Student: The target is an Hpt domain from Eubacteriales: MNKERYDRLTAAGIQIEEALERFMDSEAMFERFLGKFLEDETYRQLKEALEKGDIETSIMKSHTLKGVTGNLSMKPLYQLTSRQVELLRAGQLEEARELMADIDRAYEETAGALKE

The starting nanobody is: EVQLLESGGGEVQPGGSLRLSCAASGFTFEVIISSWYRQAPGKQREWVSVIDDDGYTLYAESVKGRFTISRDNAKNTLYLQMSSLRAEDTAVYYCAKLAPDPDSEDGLYKNYWGQGTLVTVKP

The predicted pose of the binder on its target:
Amino acid sequence: MNKERYDRLTAAGIQIEEALERFMDSEAMFERFLGKFLEDETYRQLKEALEKGDIETSIMKSHTLKGVTGNLSMKPLYQLTSRQVELLRAGQLEEARELMADIDRAYEETAGALKE
Amino acid sequence: EVQLLESGGGEVQPGGSLRLSCAASGFTFEVIISSWYRQAPGKQREWVSVIDDDGYTLYAESVKGRFTISRDNAKNTLYLQMSSLRAEDTAVYYCAKLAPDPDSEDGLYKNYWGQGTLVTVKP
């Protein structure tokens, strides 16, 4: 991973050293899974479930996204999805919907950094 | 309890071939990544090859065209076919797997390592 990419991903809130420790110090594996993140449909499915008011699916997809972002050390998304899971499990659907605006922004920043 | 057991190592002449196996047991979740690493005496452990749960493979540049990773999911066994072996391939070869930690609520990954099998390519 070159310095420009490293700095860009770090600025987007990815804790690369933490993630590499989890991925057996393999940059190749970490990069592979960053690419899989861009193709992962969980974020889209979460948005759809929240729009429909499907709380059960929303919990499942929010918790899945929390795990994915936790494994890739995407800290802003991990913190936001952690909060959203709490809101959804407490039955606070409207507050979980309001939080989605923050998640959308964090997702765009993270995905944008990965694509460059 | 997770166990990874490598086998198939040994001594071989330059240009020879060996097939390494890694038998896996005890995983409660699907394995996400299976890998081969190697460590020569006095050197850092280095990545050799990987196969993910979709069957996508990657190889270190030093082994491309000579080594092939594969798996048999029915036998829970990972393979490394090594051909055109060279003296610099002499190392202990390790099987490694990445899978969700059963103790993690969020399904965070944990890595698992075998004990290694020695490959010696004679001068």

Tutor: All structures and binding effects here are computed by a model, not measured.

Student: What does I33Y do? The binder's Ile33, in CDR1, touches the target's Phe23, Met29 and Phe33.

Tutor: It is predicted to improve binding and becomes the baseline. Tyrosine keeps those contacts, reaches target Met24 and hydrogen-bonds to the Phe23 backbone. Its ring probably covers this hydrophobic patch more fully while its hydroxyl adds a polar anchor.

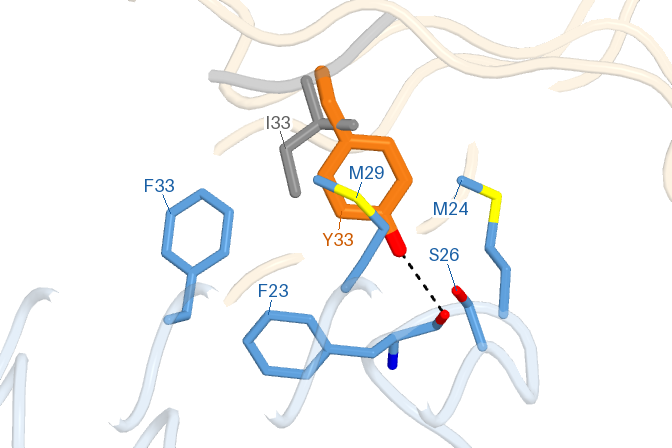
I33Y, with the old side chain gray, the new one orange, and target residues including Phe23, Met24, Met29 and Phe33 blue. Here and below, any dashes link polar atoms that lie close in one sampled model; some don't hold up in repeat predictions, and the text doesn't count them.

Student: What about reverting with Y33I, plus K97G and Y109H in CDR3? Lys97 grazes target Met24, and Tyr109 lies against target Arg22, Phe23 and Asn71.

Tutor: Computed binding drops sharply, so the baseline stays. His109 retains only Asn71, and Ile33 gives up the tyrosine's gains. Both losses may matter, as may glycine's flexibility.

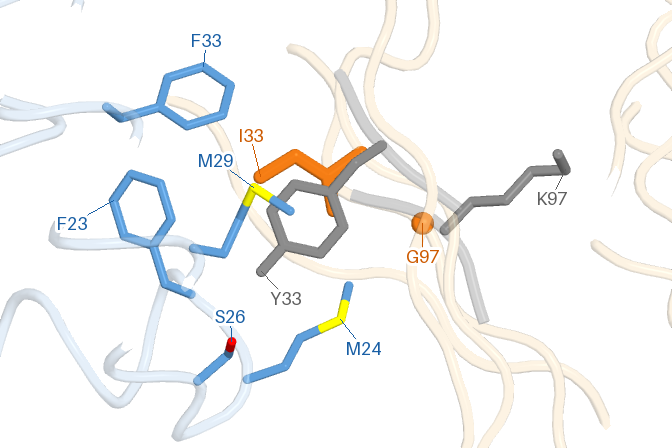
Y33I and K97G near target Phe23, Met24, Met29 and Phe33.

Student: Suppose Y33I comes with L108F and N111S. In CDR3, Leu108 touches target Gly70 and Asn71, while Asn111 meets target Met24 and hydrogen-bonds to the Arg22 backbone.

Tutor: This variant is more likely to bind, by the model, and all three mutations carry forward. Phe108 adds target Tyr78, and Ser111 keeps Met24 without the hydrogen bond. Since isoleucine was the poorer choice at 33, the gain presumably comes from CDR3, perhaps from aromatic packing.

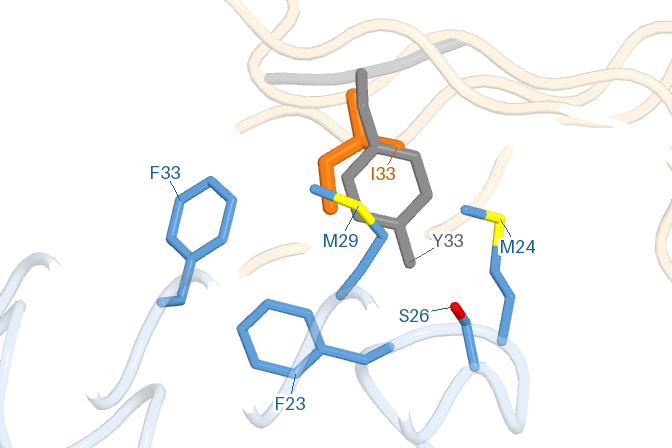
Y33I beside target Phe23, Met24, Met29 and Phe33.

Student: And F108H, replacing the ring that meets target Gly70, Asn71 and Tyr78?

Tutor: It is predicted to destabilize the complex greatly. Histidine leaves those partners for target Arg22, suggesting that a smaller, more polar ring suits this surface poorly.

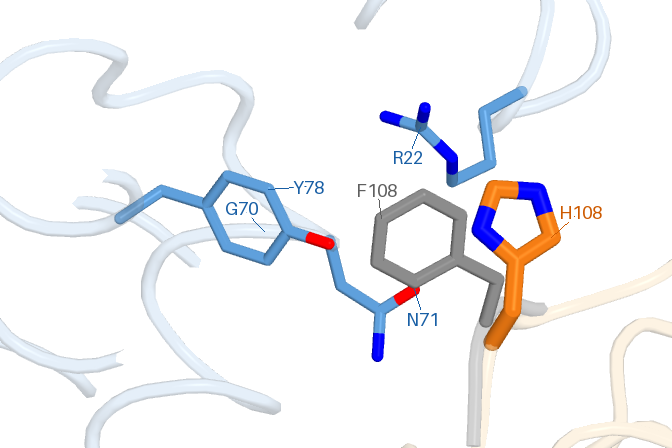
F108H with target Arg22, Gly70, Asn71 and Tyr78.

Student: How do D52Y and Y56N in CDR2 fare with Y109H? Asp52 forms salt bridges with target Arg32 and Lys36, Tyr56 rests on Arg32, and Tyr109 has its earlier partners.

Tutor: Computed binding falls steeply. Tyr52 touches target Arg32 and Phe33 but cannot pair charges, Asn56 hardly reaches Arg32, and His109 again loses Arg22 and Phe23. Any of these could contribute.

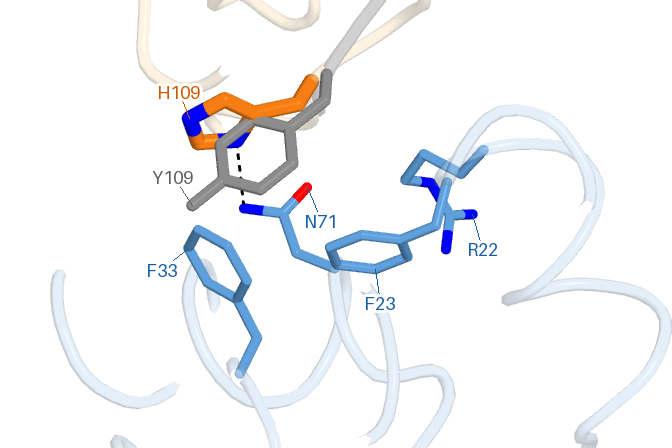
Y109H with target Arg22, Phe23, Phe33 and Asn71.

Student: What of I33V, A96F and F108I? Ile33 covers the hydrophobic patch, Ala96 in CDR3 skims target Met24, and Phe108 spans target Gly70, Asn71 and Tyr78.

Tutor: Together they are predicted to impair binding. Phe96 gains contact with Met24, but Val33 loses target Phe23 and Met24, and Ile108 keeps only Gly70. The lost packing seems to outweigh the gain.

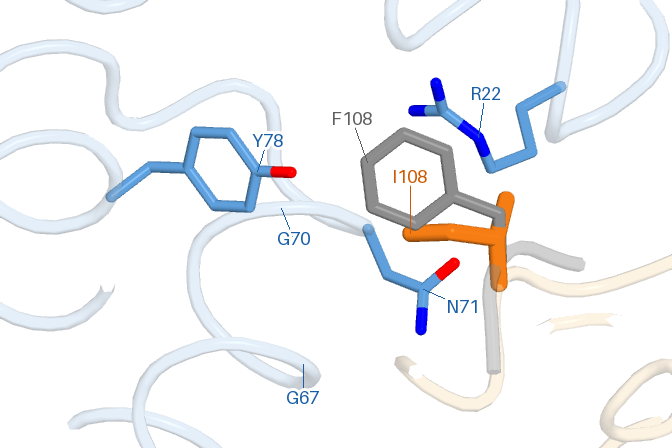
F108I near target Gly70, Asn71 and Tyr78.

Student: And I32V with I33Y? Both CDR1 isoleucines touch target Phe33, and Ile33 also meets Phe23, Met24 and Met29.

Tutor: Computed binding goes up, making this the baseline. Val32 keeps its contact, and Tyr33 restores the hydrogen bond to the target's Phe23 backbone. Tyrosine helped alone earlier, so it is the likelier cause.

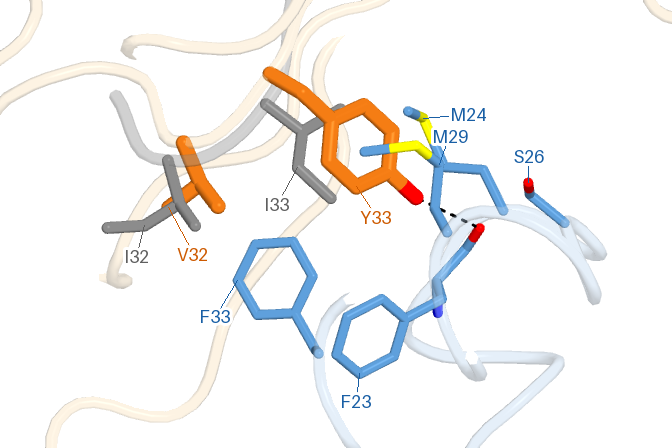
I32V and I33Y against target Phe23, Met24, Met29 and Phe33.

Student: The binder's Tyr56 now lies against target Met29 and Arg32. What happens with Y56D?

Tutor: The variant is much less likely to bind, by the model. Aspartate makes a salt bridge with Arg32 but loses Met29. Apparently another charge pair cannot replace the ring's broad contact.

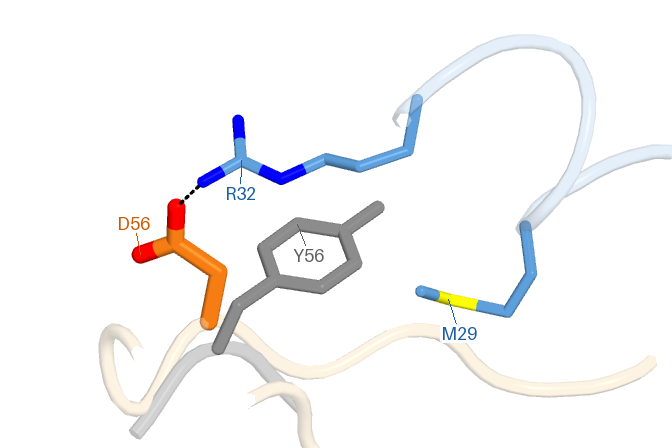
Y56D beside target Met29 and Arg32.

Student: What about Y56F there, together with L98I? Leu98, in CDR3, contacts target Phe23 and Met24.

Tutor: Computed binding goes down. Phe56 keeps both partners, whereas Ile98 loses Phe23. Isoleucine's branching may fit less well, though the missing hydroxyl at 56 could also count.

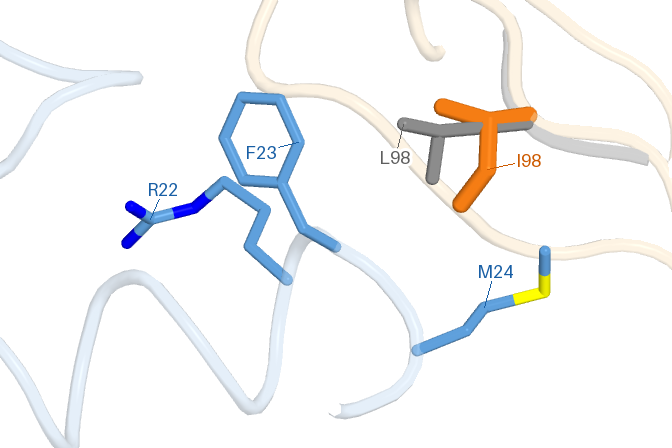
L98I with target Arg22, Phe23 and Met24.

Student: What does Y109H do alone? The tyrosine still touches target Arg22, Phe23 and Asn71.

Tutor: It is predicted to impair binding severely. The backbone hydrogen bond to Asn71 survives, but contact with Arg22 and Phe23 disappears, as does the salt bridge from binder Glu105 to target Arg89. The larger ring probably helps seat CDR3.

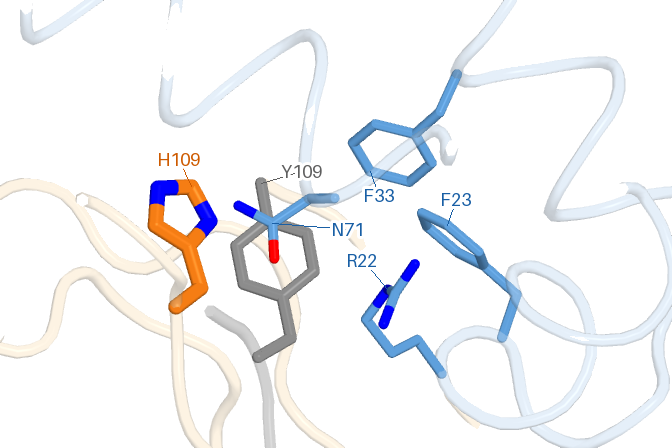
Y109H among target Arg22, Phe23, Phe33 and Asn71.

Student: And D54E, where the CDR2 aspartate pairs with target Arg32 and Lys36?

Tutor: Computed binding is essentially unchanged, and the baseline keeps Asp54. Glutamate makes the same salt bridges, so charge seems to matter more than length here.

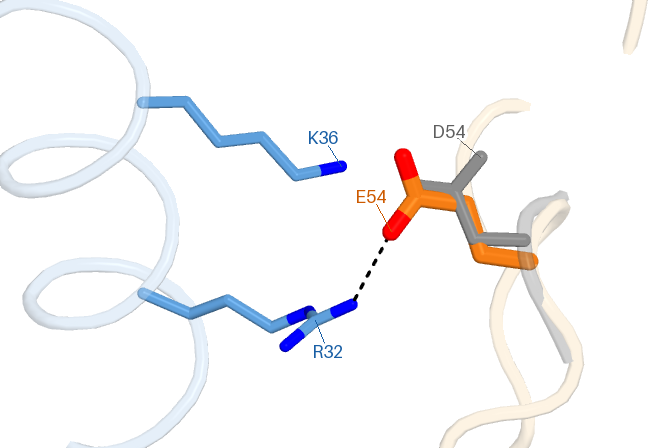
D54E facing target Arg32 and Lys36.

Student: How about D53I with F108R? Asp53, in CDR2, only brushes target Lys36, while Phe108 now meets target Arg22, Gly70 and Tyr78.

Tutor: The pair is predicted to destabilize the complex strongly. Ile53 finds no lasting partner. Arg108 hydrogen-bonds to Tyr78 but loses the other contacts and sits near target Lys75, which probably repels it.

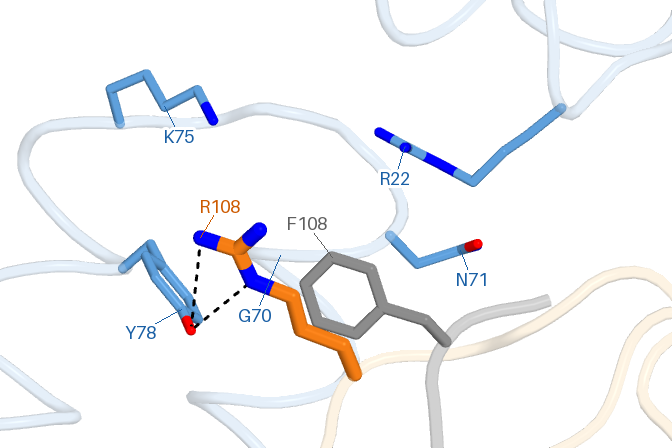
F108R with target Arg22, Gly70, Lys75 and Tyr78.

Student: And V32P with D53S? Val32 leans on target Phe33, and Asp53 has that marginal contact with Lys36.

Tutor: By the model, binding becomes far less likely. Both new residues scarcely reach those partners, and binder Tyr33 loses target Phe23 and Met24. Proline may distort CDR1, though the serine's effect cannot be separated.

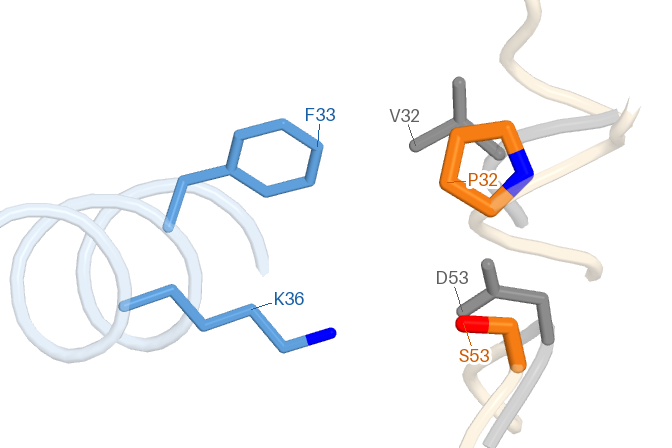
V32P and D53S near target Phe33 and Lys36.

Student: What about Y33F, L98Y and F108W? Tyr33 and Leu98 share target Phe23 and Met24, and Phe108 touches target Arg22, Gly70 and Tyr78.

Tutor: Computed binding declines sharply. The binder's Phe33 lacks the hydrogen bond to Phe23, Tyr98 moves to target Arg22 and Asn71, and Trp108 holds only Tyr78. The lost hydroxyl and the added bulk are both plausible causes.

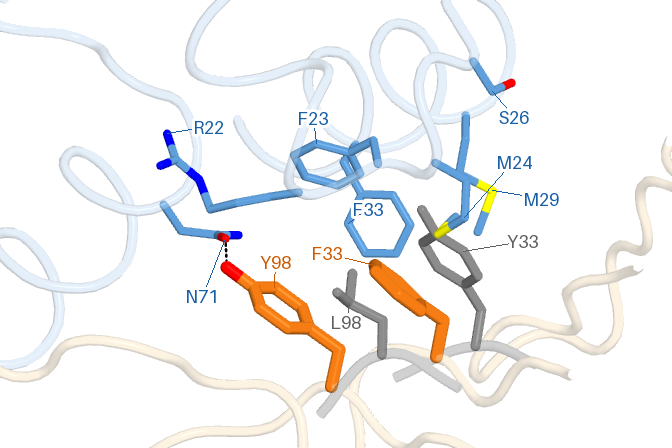
Y33F and L98Y with target Arg22, Phe23, Met24 and Asn71.

Student: Suppose L98Y is paired with Y109L. Both original residues contact target Phe23.

Tutor: This is predicted to impair binding greatly. Tyr98 touches only target Arg22, and Leu109 only Asn71. Neither covers Phe23, which likely contributes, and binder Tyr33 also loses its hydrogen bond there.

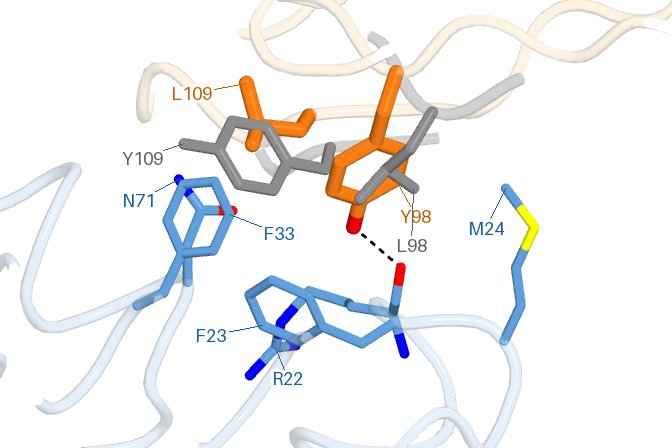
L98Y and Y109L around target Arg22, Phe23, Met24 and Asn71.

Student: What does D53W do at the position that grazes target Lys36?

Tutor: Computed binding goes far down. Tryptophan reaches target Gly67 and Val68, and the nanobody shifts, separating its Asp54 from target Arg32 and its Tyr56 from Met29. The bulky ring seems incompatible with the baseline's orientation.

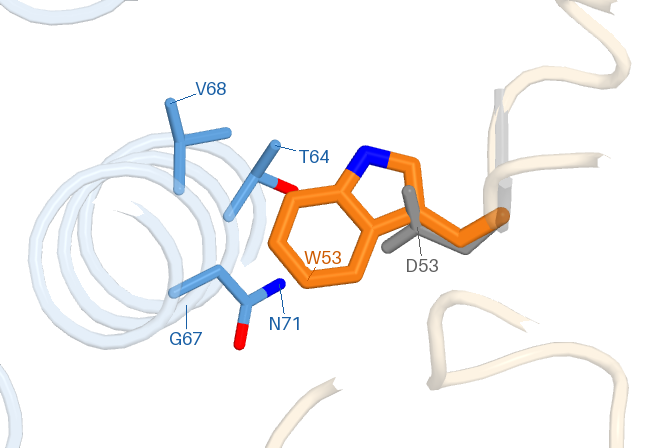
D53W, with the old binder laid onto the new pose, near target Thr64, Gly67, Val68 and Asn71.

Student: And S111L, where serine sits against target Met24?

Tutor: The model makes this variant much less likely to bind. Leucine has no stable target contact, and binder Tyr33 and Tyr37 lose their hydrogen bonds to the target backbone. The larger side chain may disturb the fit around Met24.

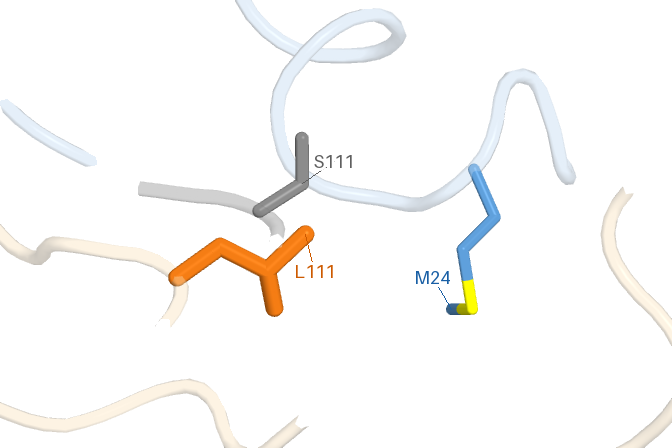
S111L beside target Met24.

Student: Which design comes out best overall?

Tutor: The baseline carrying I32V, I33Y, L108F and N111S, which has a confidently modelled interface and is predicted to be far more likely to bind than the start: EVQLLESGGGEVQPGGSLRLSCAASGFTFEVVYSSWYRQAPGKQREWVSVIDDDGYTLYAESVKGRFTISRDNAKNTLYLQMSSLRAEDTAVYYCAKLAPDPDSEDGFYKSYWGQGTLVTVKP

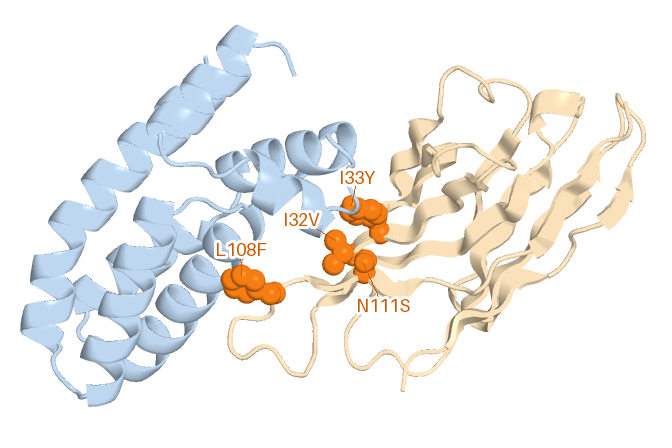
The final complex, with the target pale blue, the binder pale orange and side chains differing from the start as orange spheres.

Student: So what does this target want from a binder?

Tutor: The predictions favor covering the target's Phe23, Met24, Met29 and Phe33 patch, using a tyrosine at binder position 33 that also hydrogen-bonds to the backbone, supported by Leu98. In CDR3, they favor Phe108 against target Gly70 and Tyr78, and Tyr109 across target Arg22, Phe23 and Asn71. In CDR2, they favor acidic residues at 52 and 54 facing target Arg32 and Lys36, with tyrosine at 56. Binder Glu105 and Asp106 add salt bridges to target Arg89 and Lys66, though no variant tests them.

The predictions disfavor histidine at 108 or 109, aspartate at 56, tryptophan at 53 and leucine at 111. Proline at 32, tyrosine at 98 and arginine at 108 also look worth avoiding, although each appears only alongside other mutations.